Tuning a minibinder against a Streptomyces SMI1/KNR4 family protein

The starting design is a 66-residue minibinder that lays one strand alongside a strand of its target, an SMI1/KNR4 family protein from an unclassified Streptomyces.

Target: MRELGAGELLDATGVVTLPEGGFWDWEVVHWTPAELRLRAGYDLTYHHELELILAGATLVRCPDMFHDPVFRAPSAAEGAAVAGWLGESPPLLIAFDADAGGAEPMPCLVAAEGIGGILLRGE

Starting design: MKIFTLTRKDDDTFELRAGDRTFTLDPDDVNNLLEILRALAPGYTLIEWLYNAADDEWRFVFVPNQ

The predicted pose of the binder on its target:
Amino acid sequence: MRELGAGELLDATGVVTLPEGGFWDWEVVHWTPAELRLRAGYDLTYHHELELILAGATLVRCPDMFHDPVFRAPSAAEGAAVAGWLGESPPLLIAFDADAGGAEPMPCLVAAEGIGGILLRGE
Amino acid sequence: MKIFTLTRKDDDTFELRAGDRTFTLDPDDVNNLLEILRALAPGYTLIEWLYNAADDEWRFVFVPNQ
């Protein structure tokens, strides 16, 4: 088990970068006002290999289960829309496109105070 | 599409509105909120939630499963 900080999970532009591995299956495990917790792995029916922890997540647009997220920078329009809704720009805005079973990847957003992770594989 | 809301009424009391149904929840219920929401929206997937600080309220949007 290894803890991951924001410096390991975000590149210089704020795009999420994951450790090497097959993080195909994703789900929202837990939410409170203090945190959003996601878990990921090859087959979540048996075990998960990564947890992603979003502190203070005030806006979440993602399905509660999804596959193969492709992390990217938020667009200017996405950033403006989130800031308009929240009344201020969030400290962290995470964007990705996810396979939620539709014909096209679903664009997803999480506005949060911070990001951390727990890598369970191989420690 | 289904939209549920959770409004904080005071320190230990939340009101969950799910269509025509209204539930009073305590903090322990809110710690299990996703399980409660999924049970109230079978056949639907939660795709969005938003916090509104002015009303201390969360809005949850569900769409039918694919």

All structures and binding outcomes here come from computation, and none has been measured.

Binder strand 4 forms backbone hydrogen bonds from L46, I47, W49 and Y51 to the target's D64, C62, V60 and T58, respectively. The binder's L33, L34, W49, W58 and F60 cluster around target W31. Salt bridges link binder R38 to target D64 and binder E48 to target R61. Each mutant is made from the current lead, the best design so far, and compared with it.

1. Q: What does L46V do in strand 4? A: Predicted binding stays about the same, so the starting design remains the current lead. Valine still touches target D64 but loses the backbone hydrogen bond, and binder R38 loses its bond to target V28. A new bond from binder T45 to D64 may compensate.

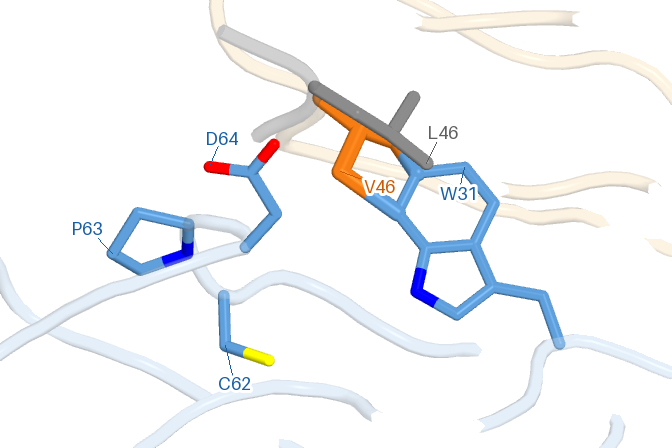
L46V beside target C62, P63 and D64, with the old side chain gray, the new one orange and target residues blue. Throughout, dashed lines are the polar contacts of just the one model drawn; the text follows the consensus of the predictions, so the two can differ.

2. Q: How does E48P/L50W fare in the same strand? A: It is predicted to destabilize the complex. The original residues meet target R61, L59 and W85, but the mutant cannot be placed reliably. Proline may distort the pairing strand, though this mutant cannot separate the two replacements.

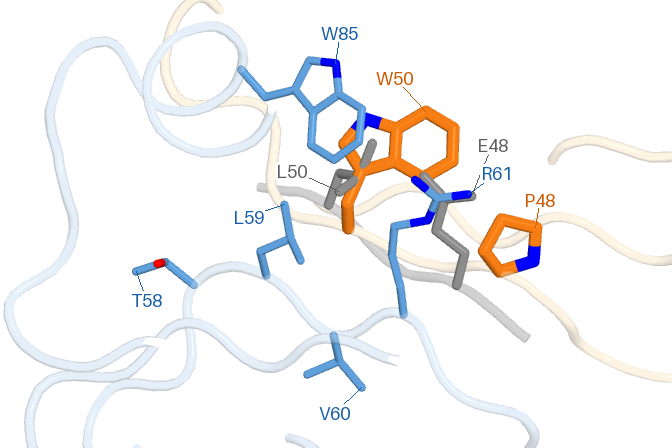
E48P/L50W with target L59, R61 and W85.

3. Q: What about L50A/Q66M? A: The prediction is essentially unchanged. Alanine keeps leucine's contacts with target L59 and W85, suggesting that leucine's extra bulk adds little. Position 66, at the binder's tail, has no lasting contact either way.

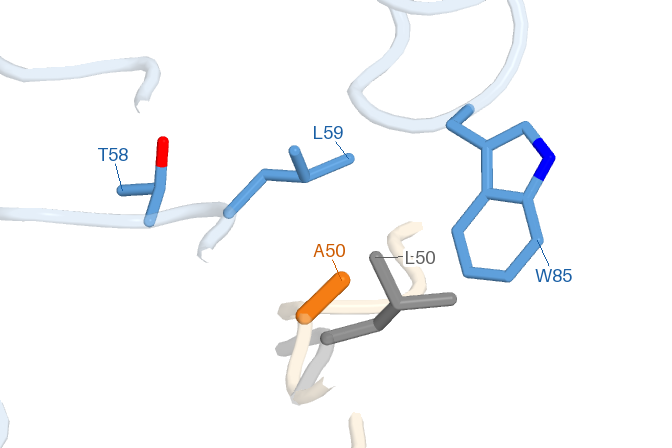
L50A with target T58, L59 and W85.

4. Q: Does E48R/L50I change the picture? A: It is less likely to bind, by the model, and its placement is uncertain. Arginine puts a positive charge where glutamate pairs with target R61, so repulsion is plausible, but isoleucine may contribute too.

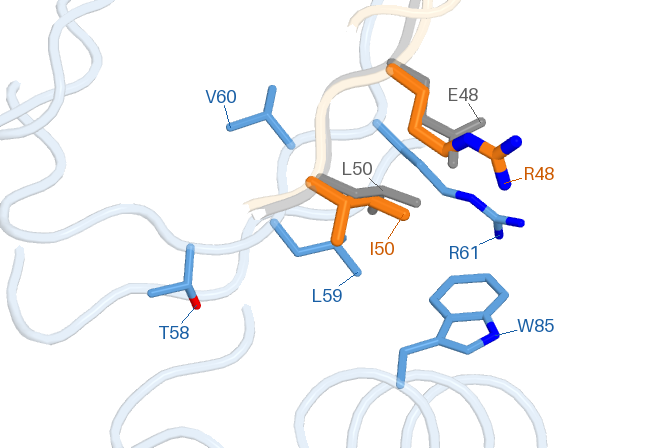
E48R/L50I near target L59, R61 and W85.

5. Q: What happens with L46F/Q66S? A: It comes out about level with the current lead and is not kept. The model settles on no clear arrangement, so whether phenylalanine preserves leucine's contacts with target D64 is unknown.

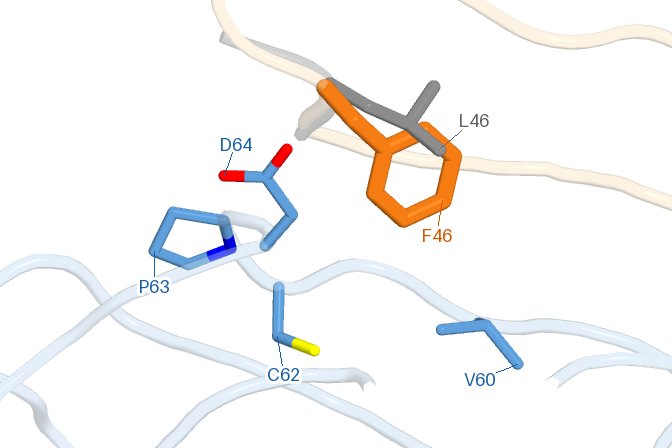
L46F near target C62, P63 and D64.

6. Q: What does W58F do in strand 5? A: It is predicted to destabilize the complex. Tryptophan rests against target W31 and P33, and a smaller ring may cover them less well, although there is no dependable mutant structure to confirm this.

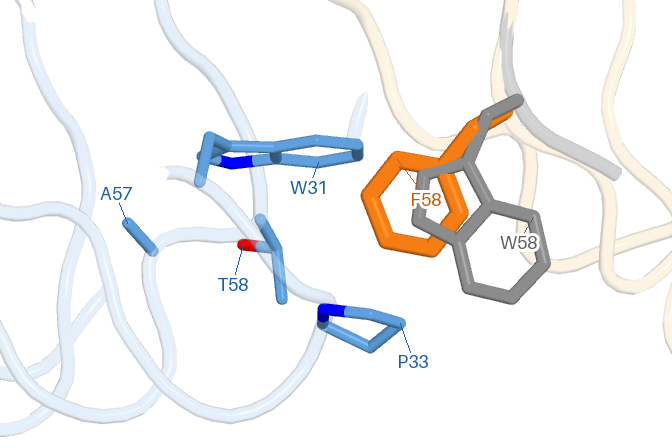
W58F with target W31, P33, A57 and T58.

7. Q: How does L33V fare in helix 1? A: It is more likely to bind, by the model, and becomes the current lead. Valine keeps the contact with target W31, which binder L6 now reaches too. The shorter side chain may let its neighbors settle around the ring.

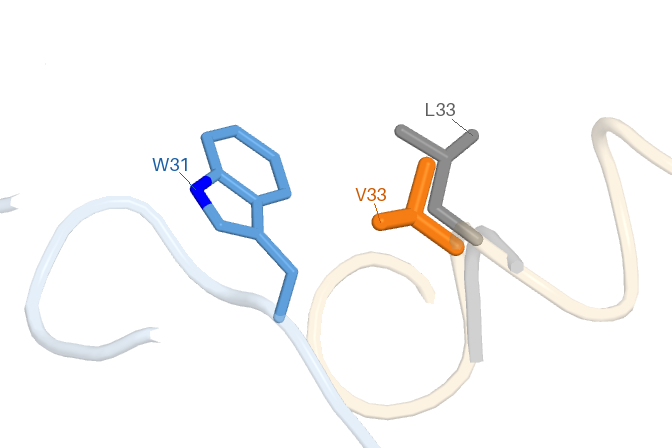
L33V beside target W31.

8. Q: And R38P, further along that helix? A: It is predicted to destabilize the complex greatly. Arginine provides a salt bridge to target D64 and a hydrogen bond to the backbone of target V28. Proline can supply neither and tends to break helices, which may explain why no convincing bound arrangement emerges.

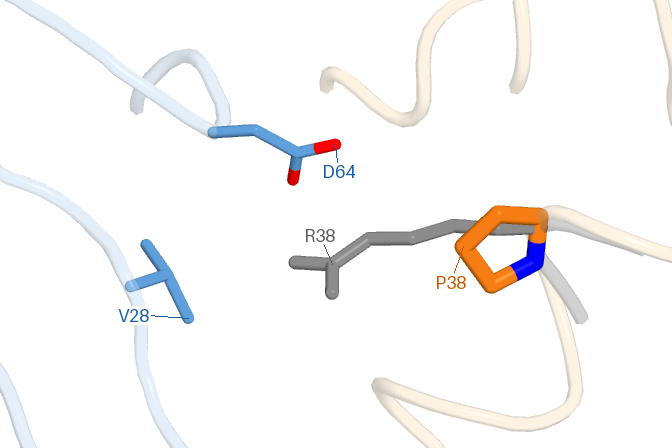
R38P laid onto the earlier design's pose, with target V28 and D64.

9. Q: What does R8W do in strand 1? A: The model finds it less likely to bind. Arginine only grazes target P33, and tryptophan finds no steady partner. Binder W58 gains target T58, but binder L6 and L50 lose target W31 and W85, respectively, so the cost may be indirect.

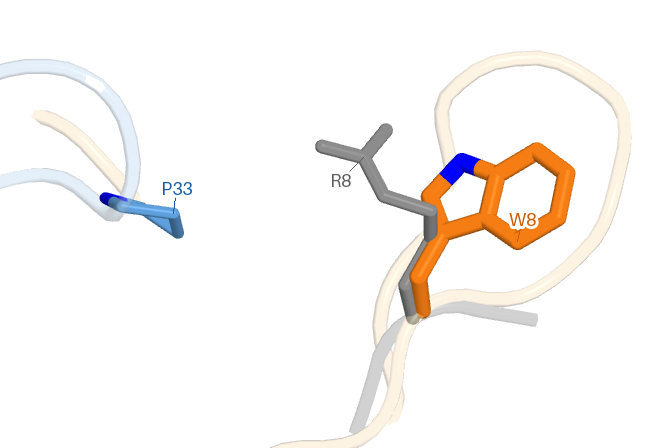
R8W near target P33.

10. Q: What comes of R38I/W49D? A: This mutant is far less likely to bind, by the model, which cannot position it with confidence. It removes the charge facing target D64 and puts an acid in place of a ring lying against target V28, W31, L36 and V60. Either replacement could be responsible.

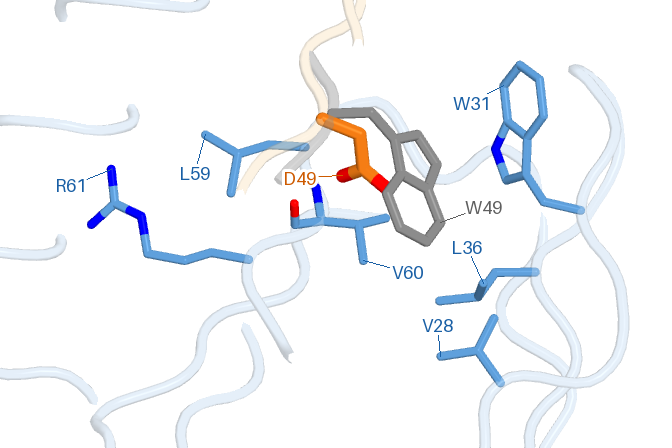
W49D laid onto the earlier design's pose, with target V28, W31, L36 and V60.

11. Q: How about E48Q in strand 4? A: It is predicted to stabilize the complex and joins L33V in the current lead. Glutamine stays against target R61, trading the salt bridge for a hydrogen bond, so a negative charge appears unnecessary. Binder W58 gains target A57 and T58 while binder L34 and W49 shed some contacts, leaving the source of the gain unclear.

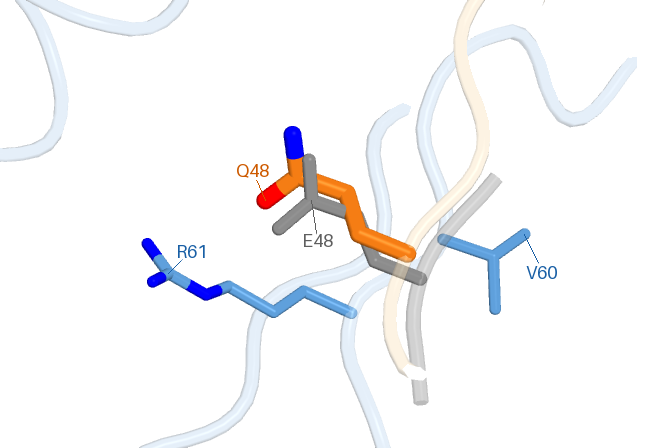
E48Q with target V60 and R61.

12. Q: What does L34E do in helix 1? A: The model predicts a large destabilization of the complex. Leucine lies against target W31, and a charge is probably costly in that hydrophobic cluster. The mutant's own contacts are unresolved.

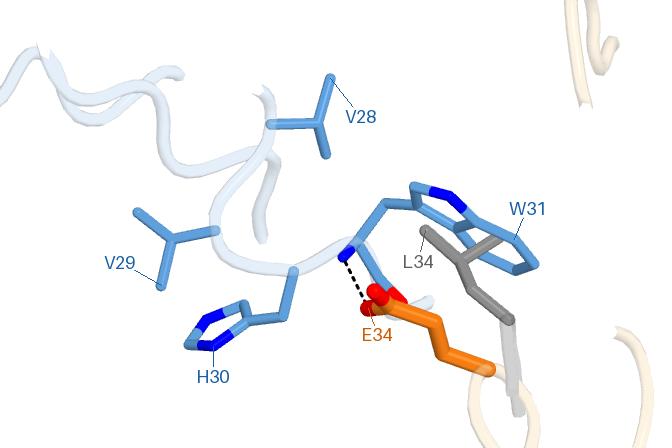
L34E with target V28, H30 and W31.

13. Q: What about L50W on its own? A: It is far more likely to bind, by the model, and is carried forward. Tryptophan keeps target L59 and W85, reaches L86 and hydrogen-bonds to the backbone of W85, which binder Q48 now touches too. The large ring seems to bridge the target's strand and helix. In hindsight, proline is the likelier problem in E48P/L50W.

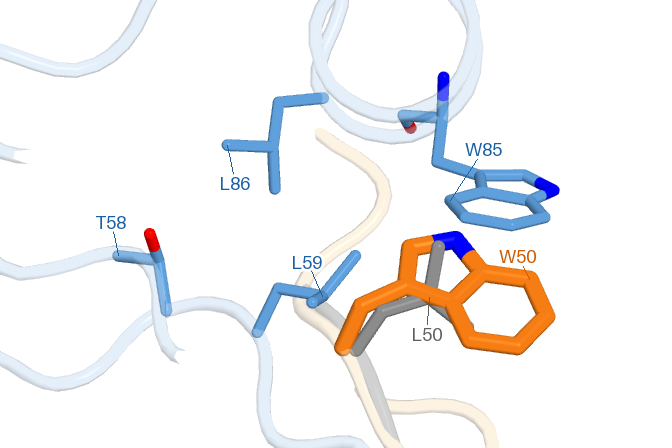
L50W with target L59, W85 and L86.

14. Q: How does W50S compare? A: It is predicted to destabilize the complex sharply. Serine still touches target L59 and W85 and even hydrogen-bonds to W85, but it misses L86, and binder Q48 loses W85. A hydrogen bond apparently cannot stand in for the ring's broad surface.

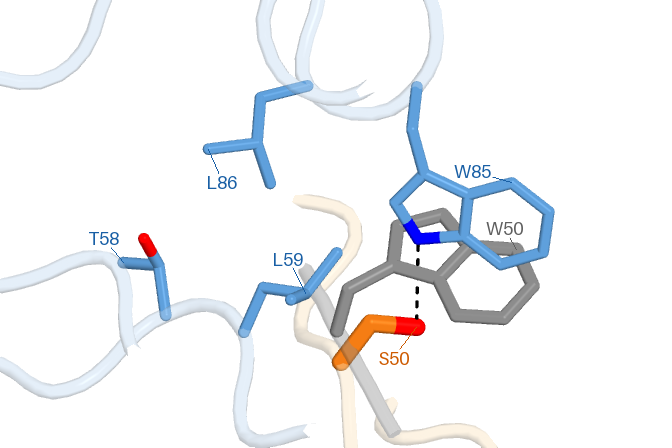
W50S with target L59, W85 and L86.

15. Q: What does V30I/A53L do, in helix 1 and a loop? A: The pair is predicted to stabilize the complex, and both enter the current lead. The old residues only brush the target. Now I30 rests against target T32, while L53 touches target E88 and forms a backbone hydrogen bond with target L86. Binder F14 also gains target P33, and binder N52 bonds to the backbone of target W85. Neither replacement can be credited alone.

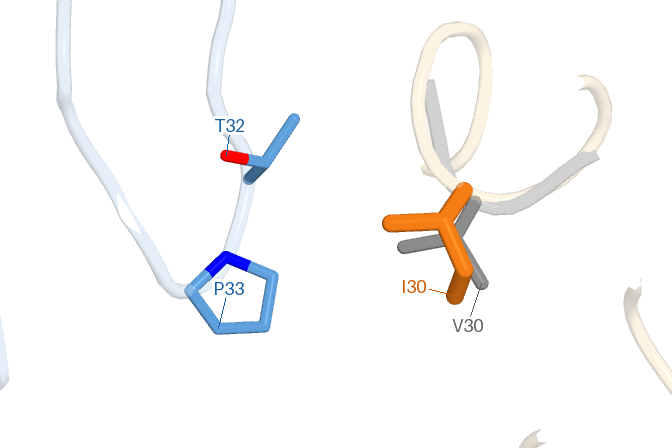
V30I with target T32 and P33.

16. Q: What follows from Q48S? A: Binding becomes much less likely, by the model. Serine still touches target R61 but loses the hydrogen bond to it and the contact with target W85. Binder W50 also loses target L86 and its bond to W85, suggesting that glutamine helps hold it in place.

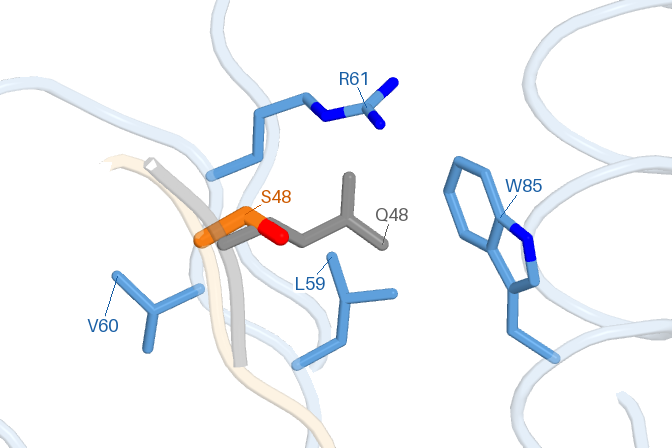
Q48S with target L59, R61 and W85.

17. Q: What does F60V do in strand 5? A: It is predicted to destabilize the complex. Phenylalanine reaches target W31, whereas valine, probably too short, makes no lasting contact with the target.

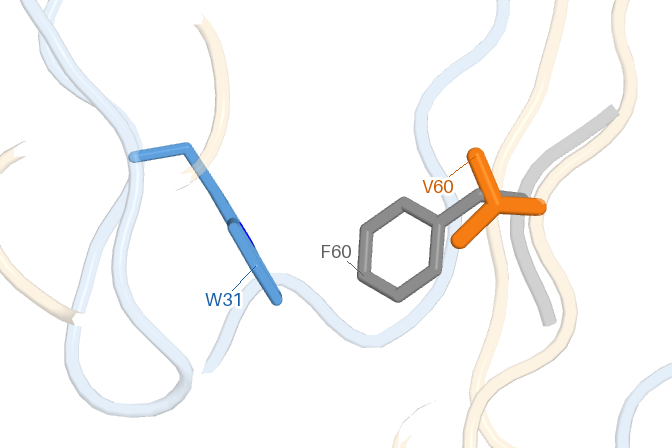
F60V near target W31.

The best design overall carries V30I/L33V/E48Q/L50W/A53L. By the model, it is far more likely to bind than the starting design, and its interface is predicted with confidence.

Final design: MKIFTLTRKDDDTFELRAGDRTFTLDPDDINNVLEILRALAPGYTLIQWWYNLADDEWRFVFVPNQ

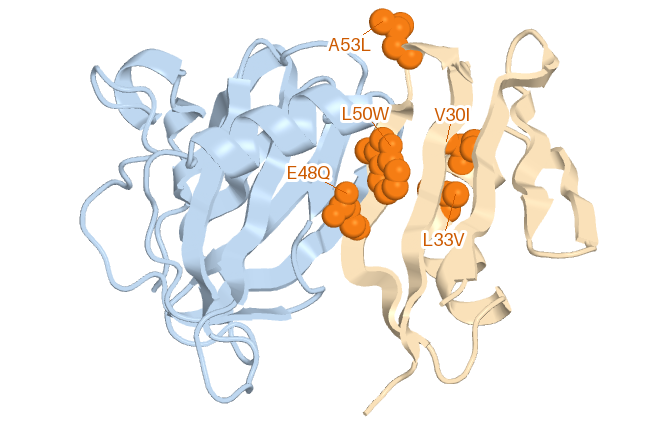
The final complex, with the target pale blue, the binder pale orange and side chains that differ from the start as orange spheres.

The predictions favor a binder that pairs its strand with target T58 and V60, here through Y51 and W49, and surrounds target W31 with hydrophobic side chains. On the binder, that means large aromatics at 49, 58 and 60, leucine at 34 and the smaller valine at 33. They also favor tryptophan at 50 to reach target W85 and L86, glutamine at 48 to span target R61 and W85, and arginine at 38 facing target D64. Isoleucine at 30 and leucine at 53 help as a pair, while the replacements tried at 46 and 66 make little apparent difference.

The changes to avoid, by these predictions, are shrinking binder positions 58 or 60, serine at 48 or 50, tryptophan at 8, acids in the cluster around target W31, and proline in the contact helix or, probably, the pairing strand.